Engineer: The target is a DUF2489 domain-containing protein from Nitrospira: MSLPDIIKARKLAELRTVATAMIEDRMHLVEGTRKINRLRFEIDEPGHEVFNAIIAFEDDTEAFPIGKLRAEYEPNHLKRLDDKMNKLIDDCKPDILAACQEILRTFPKGGEV

The starting nanobody, numbered sequentially rather than by an antibody scheme, is: QVQLVETGGGLVQTGGSLRLSCKASGRNIRNLAMGWFRQAPGKERDFVAKIGWSGRITTYADSVKGRFTISRDNASNMVYLLMNNLKPEDTAVYYCAARSFGRSGGYSPEDFDYWGQGTQVTVSS

Predicted structure:
């Protein structure tokens, strides 16, 4: 197995790990969406239709601060953004989790069936 | 391929209301960001409103904020623009527009890939 094949297999495993963590409520949905949006390029499948809901949700949520960037926001403004983001997450969660399940079906562990 | 067809334009008095509709075909709009633009005679095509996938993230031009409401119905493949308290300066050809998600959303016509033929809105004094 070549080094590029090993790297792609590792990224596919990471994709499955992120999707699973989102389904199991162990990863914030916006955080997981941004990770999957990067990973679709790293596995050389950026246009696969299984990612369509992830891409659309990332576009809807791109303006919400997560991680270290949150420290740059005025607290009342950040609270208003969080309220809007959380309501959006609640509304979209069934569709995003369904997309995560389709990702797991589309990119299963190699050689296992 | 997406084909967009606008309807609902017409002549209305100042202070009146119209509801524009945009029927999409060829592709499910669930995967598209949708918007409305307008072009008055002798002017460039100007942004009016944009709506994201969820239907909850909307953006409006300052000149229409509070008077116009964009909405989408993904099940019927429709986008709407409800226009209230219309003014003569709202007179224009109104265009429905779409783009694929995953591109950072500007408000310029250059950011949109698919366009309808337009529907005329005329607001009389």
């Amino acid at each position: 197995m070549s080094l590029p094949d090993i790297i792609k297999a590792r990224k596919l495993a990471e994709l499955r790990t992120v999707a699973t963590a989102m389904i199991e409520d162990r990863m914030h949905l916006v955080e997981g969406t941004r990770k999957i949006n990067r990973l679709r390029f790293e596995i050389d499948e950026p246009g696969h239709e299984v990612f369509n809901a992830i891409i659309a949700f990332e576009d809807d949520t791109e303006a919400f601060p997560i991680g270290k960037l949150r420290a740059e926001y005025e607290p009342n403004h950040l609270k208003r953004l969080d309220d809007k983001m959380n309501k959006l997450i609640d509304d979209c969660k069934p569709d995003i989790l369904a997309a995560c399940q389709e990702i797991l079906r589309t990119f299963p562990k190699g050689g296992e069936v | 391929q997406v084909q967009l067809v606008e309807t609902g334009g017409g002549l209305v008095q100042t202070g009146g209301s119209l509801r524009l509709s945009c029927k999409a075909s060829g592709r499910n709009i669930r995967n598209l960001a949708m918007g409305w633009f307008r072009q008055a005679p002798g002017k460039e095509r100007d942004f009016v409103a944009k709506i994201g996938w969820s239907g909850r993230i909307t953006t409006y031009a300052d000149s229409v904020k509070g008077r116009f409401t964009i909405s989408r119905d993904n099940a019927s493949n429709m986008v709407y623009l409800l226009m209230n308290n219309l003014k003569p300066e709202d007179t224009a050809v109104y265009y429905c527009a779409a783009r694929s998600f995953g591109r950072s959303g500007g408000y310029s016509p250059e950011d949109f890939d698919y366009w309808g033929q337009g529907t005329q809105v005329t607001v009389s004094s």

Analyst: Every structure and outcome here is predicted, and none rests on a binding measurement.

Engineer: What does changing the binder's glycine 52 to phenylalanine, in CDR2, do?

Analyst: It ranks lower than the start, which remains the template, our best design so far. Gly52 only grazes the target's Asp60, and the variant has no reliable placement. A large ring may not fit there.

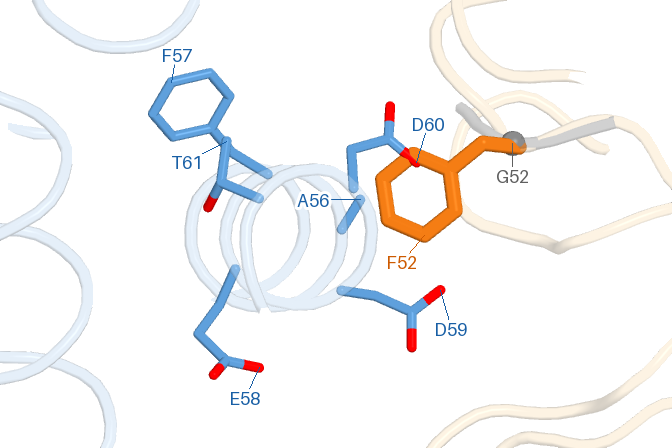
Glycine 52 to phenylalanine, overlaid on the template's pose, with the old residue gray, the new one orange and target residues Ala56 to Thr61 blue. Only one of the repeated predictions is pictured each time, with dashes for its possible hydrogen bonds; only those that persist from model to model count as bonds in the text.

Engineer: How about isoleucine 57 to histidine in CDR2, with glycine 102 to valine and serine 104 to tyrosine in CDR3?

Analyst: That combination ranks lower. Ile57 rests against the target's Asp60 and Leu88, while the other two positions hardly reach the target. The variant's docking is uncertain, and no single substitution can be blamed.

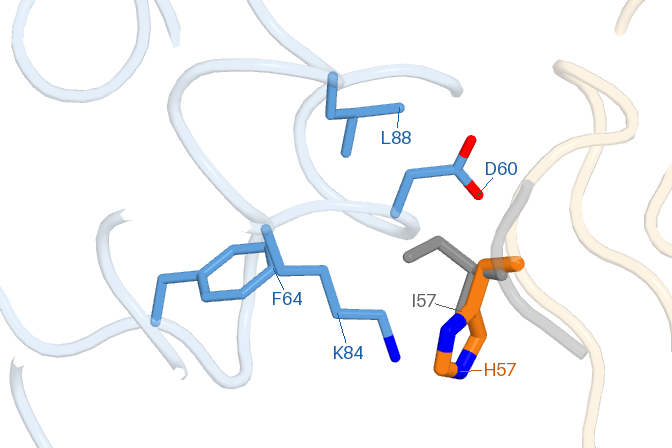
Isoleucine 57 to histidine, overlaid on the template's pose beside target Asp60, Phe64, Lys84 and Leu88.

Engineer: And glycine 52 to threonine, tryptophan 53 to asparagine and arginine 56 to glutamate, all in CDR2?

Analyst: The trial ranks lower, with no dependable complex. Trp53 covers a largely nonpolar helical patch including the target's Ala56, Phe57 and Cys92, and Arg56 pairs with target Asp91. Removing the ring or reversing the charge could hurt, but these effects aren't separated.

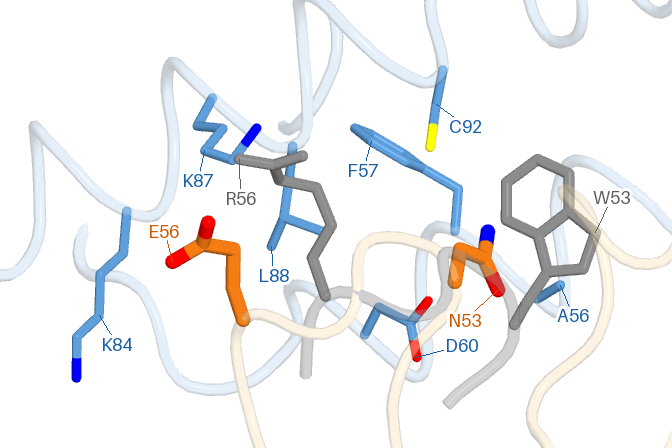
Tryptophan 53 to asparagine and arginine 56 to glutamate, with target Phe57, Asp60, Leu88 and Cys92.

Engineer: What about isoleucine 57 to phenylalanine, arginine 99 to glycine and glycine 102 to serine?

Analyst: Together they rank lower, and the binder's position becomes unclear. The ring might crowd target Asp60 and Leu88, while CDR3 loses a positive charge near target Asp59. Neither explanation is isolated.

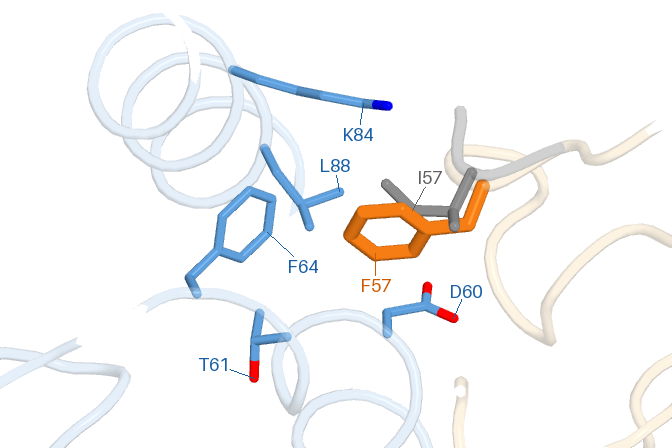
Isoleucine 57 to phenylalanine, overlaid on the template's pose near target Asp60, Phe64 and Leu88.

Engineer: How does serine 54 to arginine, in CDR2, fare?

Analyst: It ranks about level, so the template stays. Serine hydrogen-bonds to target Asp60, whereas arginine forms salt bridges with target Asp91 and Asp95. Other bridges appear at target Asp59, but the binder's Arg30 loses Asp95, so gains and losses may cancel.

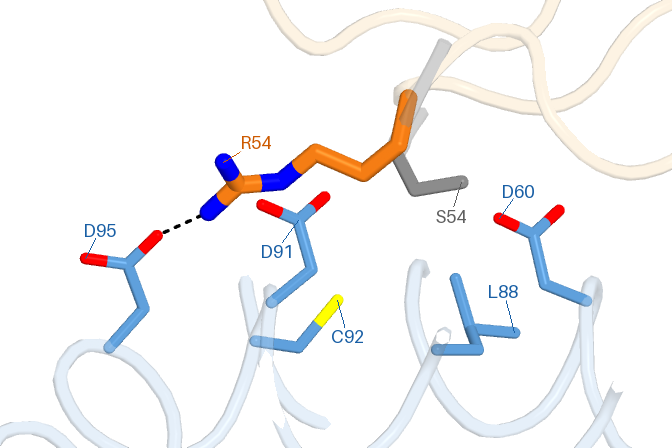
Serine 54 to arginine, with target Asp60, Asp91 and Asp95.

Engineer: And arginine 56 to aspartate?

Analyst: The ranking hardly moves, and arginine stays. Aspartate trades the bridge to target Asp91 for one to target Lys87, though it sits near Asp91's like charge. This helix offers both charges, which may explain the tolerance.

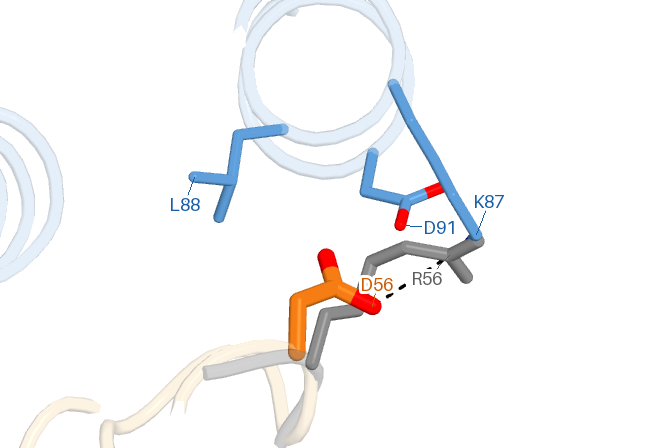
Arginine 56 to aspartate, with target Lys87, Leu88 and Asp91.

Engineer: What of asparagine 31 to leucine in CDR1, with glycine 102 to serine and tyrosine 107 to threonine in CDR3?

Analyst: It ranks much the same and isn't kept. The binder shifts: position 31 leaves target Asn52, Ser102 skims target Arg40, and position 107 still lacks a steady partner. The binder's Leu32 gains packing while Trp53 loses some, perhaps an even trade.

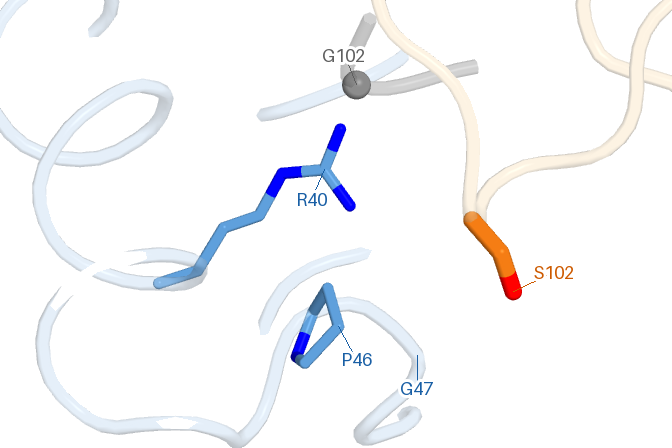
Glycine 102 to serine near target Arg40, Pro46 and Gly47, with the template overlaid on the new pose.

Engineer: What does glycine 102 to proline do alone?

Analyst: Proline ranks lower and yields no trustworthy pose. Glycine only brushes target Ile55, so lost contact explains little. The loop may need a backbone shape that proline forbids.

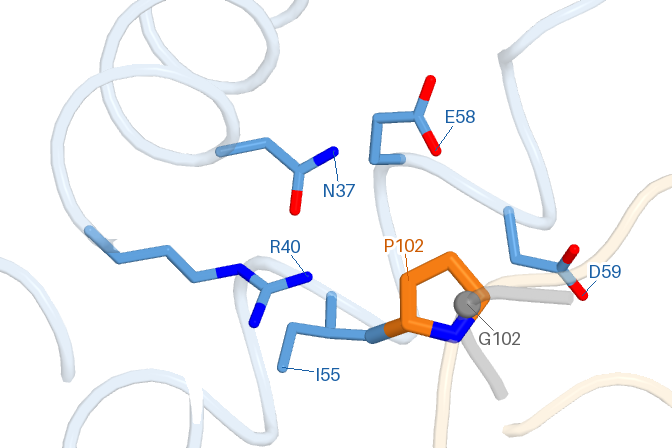
Glycine 102 to proline, with target Arg40, Ile55 and Asp59.

Engineer: And asparagine 31 to phenylalanine?

Analyst: This ranks higher and becomes the template. Asparagine lies against target Asn52, while the ring reaches target Ala53 and Asp95, plausibly filling more of the helical surface. The binder's Arg27 and Arg99 also gain salt bridges to target Glu49 and Asp59, respectively.

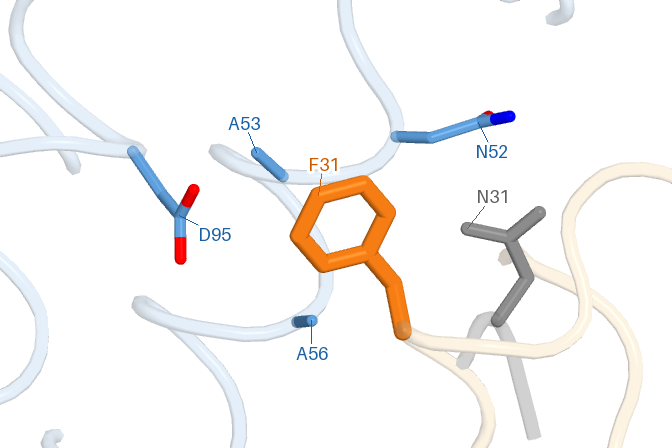
Asparagine 31 to phenylalanine, with target Asn52, Ala53, Ala56 and Asp95.

Engineer: What happens with phenylalanine 31 to leucine?

Analyst: It ranks far lower. The ring's packing on target Ala53 and Asp95 gives way to an uncertain pose. Leucine is also hydrophobic, so the ring's size or flatness probably matters.

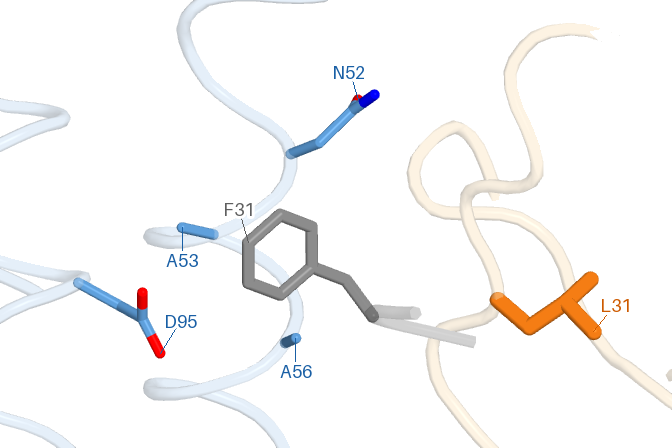
Phenylalanine 31 to leucine, overlaid on the template's pose beside target Asn52, Ala53 and Asp95.

Engineer: And tryptophan 53 to asparagine by itself?

Analyst: The design ranks far lower and cannot be placed with confidence. Tryptophan spans the target's Ala56, Phe57, Cys92 and Asp95. A small polar amide presumably cannot cover that patch, which suggests Trp53 is an anchor.

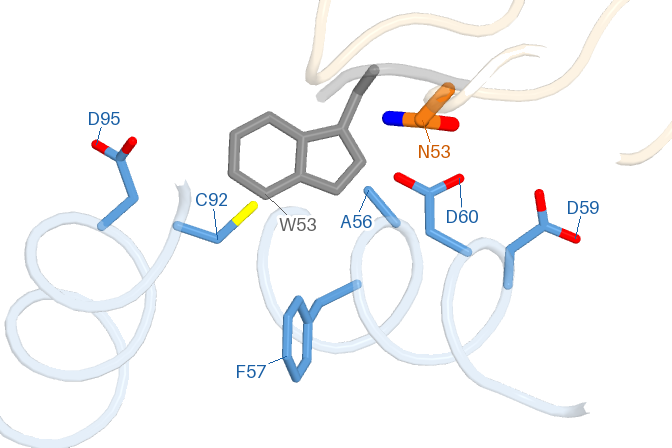
Tryptophan 53 to asparagine, with target Ala56, Phe57, Cys92 and Asp95.

Engineer: How about phenylalanine 101 to methionine, in CDR3?

Analyst: The two rank about equally, so phenylalanine stays. Both lie against target Asn52 and Ile55, where a flexible nonpolar chain apparently serves as well as that ring.

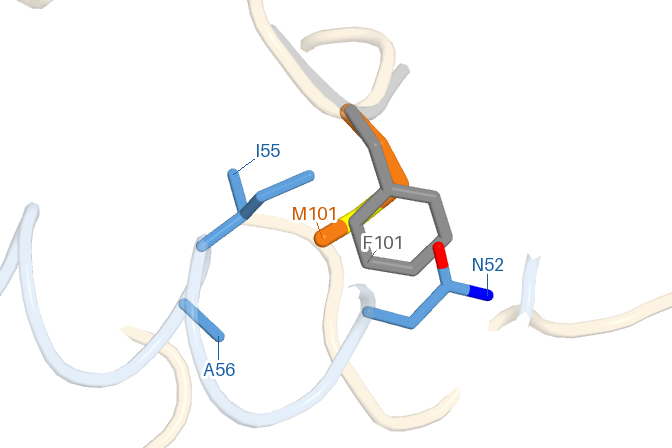
Phenylalanine 101 to methionine, with target Asn52, Ile55 and Ala56.

Engineer: And arginine 27 to phenylalanine, in CDR1?

Analyst: That substitution ranks lower. The salt bridge to target Glu49 disappears, and the ring finds no lasting partner. The binder's Trp53 gains contact with target Asp60, but seemingly too little to compensate.

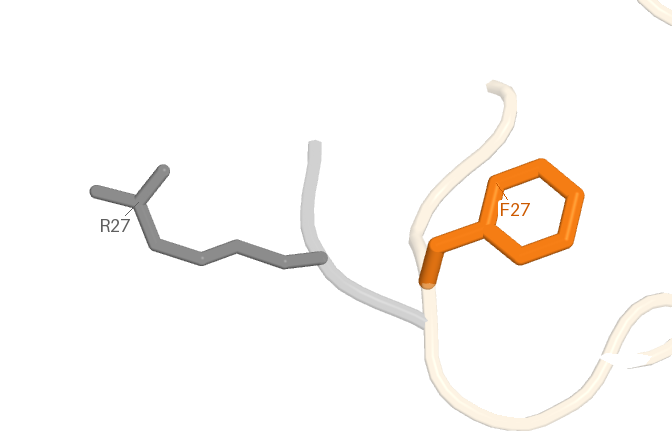
Arginine 27 to phenylalanine, with the template overlaid on the new pose and no target residue near enough to draw.

Engineer: What about phenylalanine 101 to tyrosine?

Analyst: Tyrosine ranks higher and joins Phe31 in the template. It meets the same target residues, Asn52 and Ile55, and its hydroxyl shows no new bond to the target, so the contacts don't explain the gain.

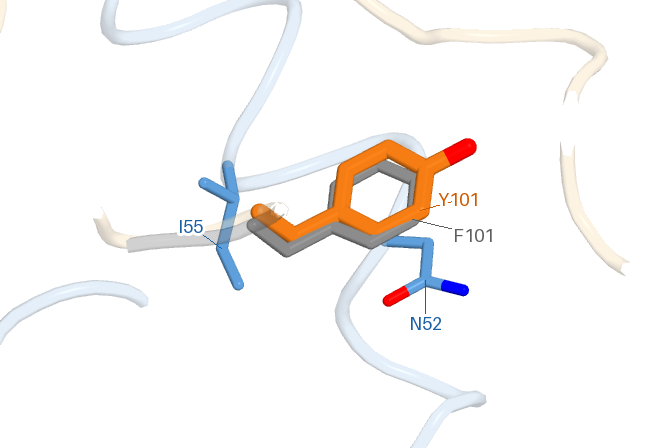
Phenylalanine 101 to tyrosine, with target Asn52 and Ile55.

Engineer: On this template, how does phenylalanine 31 to leucine fare?

Analyst: Again it ranks far lower. Phenylalanine touches target Asn52, Ala53 and Asp95, whereas leucine holds none of them. The binder's Arg27 and Arg30 lose their salt bridges too, suggesting that the ring seats CDR1 as a whole.

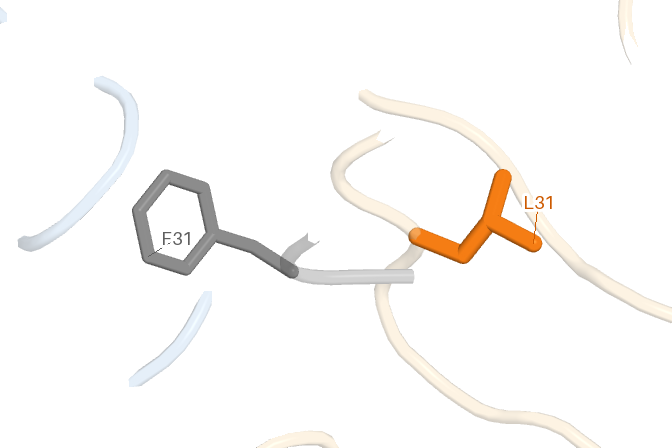
Phenylalanine 31 to leucine, with the template overlaid on the new pose and no target residue within drawing range.

Engineer: And serine 54 to arginine, tyrosine 101 to leucine and, also in CDR3, aspartate 111 to alanine?

Analyst: The set ranks higher, and all three enter the template. Position 54 exchanges hydrogen bonds to target Asp60 for salt bridges to target Asp91 and Asp95, plus a hydrogen bond to Asp91's backbone. Leu101 keeps target Asn52 and Ile55 and adds Ala56. Position 111 has no steady contact before or after. Arg54 alone is neutral on the starting design, so the credit belongs to the combination.

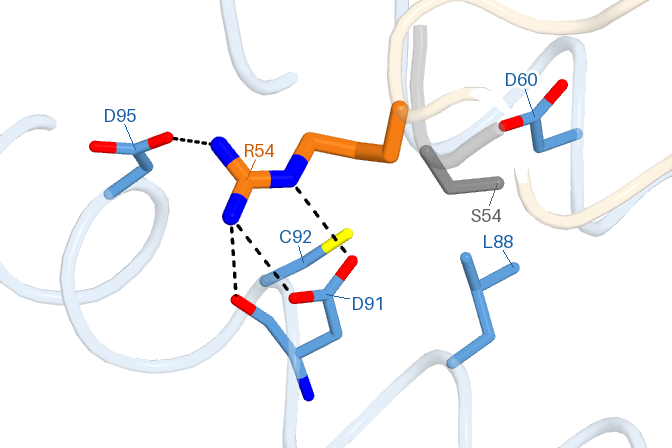
Serine 54 to arginine, with target Asp60, Asp91, Cys92 and Asp95.

Engineer: What does arginine 56 to lysine do?

Analyst: The rank is essentially unchanged, and arginine stays. Lysine still touches target Leu88 and Asp91, but loses the salt bridge and the contact with target Lys87. That bridge appears dispensable.

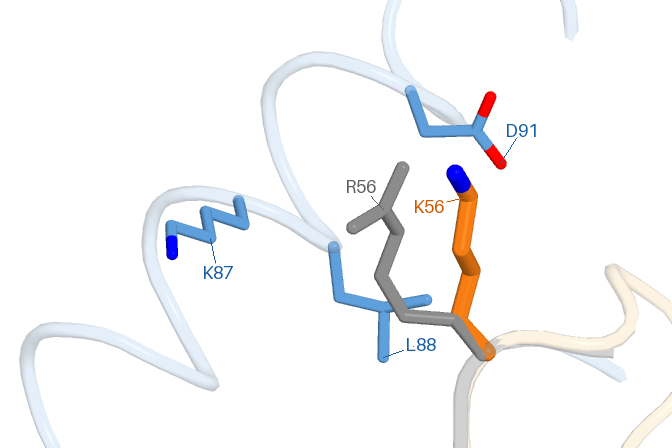
Arginine 56 to lysine, with target Lys87, Leu88 and Asp91.

Engineer: Which design is best overall?

Analyst: The one carrying Phe31, Arg54, Leu101 and Ala111, which ranks far higher than the start and has a confidently predicted interface: QVQLVETGGGLVQTGGSLRLSCKASGRNIRFLAMGWFRQAPGKERDFVAKIGWRGRITTYADSVKGRFTISRDNASNMVYLLMNNLKPEDTAVYYCAARSLGRSGGYSPEAFDYWGQGTQVTVSS

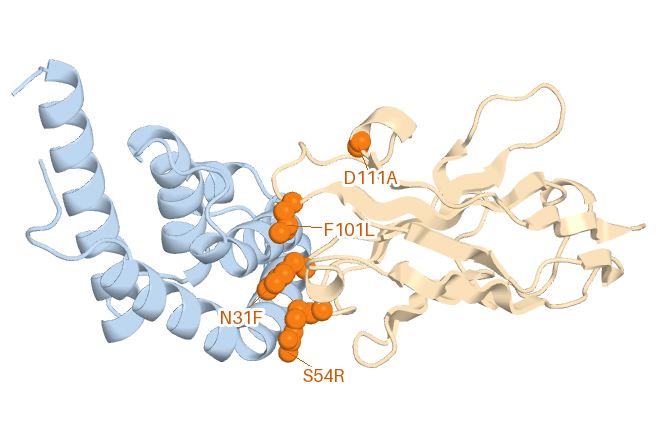
The final complex, with the target pale blue, the binder pale orange and side chains differing from the start as orange spheres.

Engineer: What does this target want from a binder?

Analyst: The predictions favor aromatic side chains on its helical face: Trp53 over target Ala56, Phe57 and Cys92, and Phe31 over target Asn52, Ala53 and Ala56. Binder position 101 accepts several sizeable, mostly nonpolar residues against target Ile55, with tyrosine ranking above phenylalanine. Around this core, arginines meet the target's acidic residues: Arg27 at Glu49, Arg30 at Asp95, Arg54 at Asp91 and Asp95, and Arg99 at Asp59. Binder position 56 tolerates either charge.

For predicted binding, avoid replacing the rings at 31 and 53 with smaller side chains, trading Arg27 for a ring, adding bulk at Gly52 or putting proline at 102. Rings at binder position 57 are also suspect, though they appear only alongside other substitutions.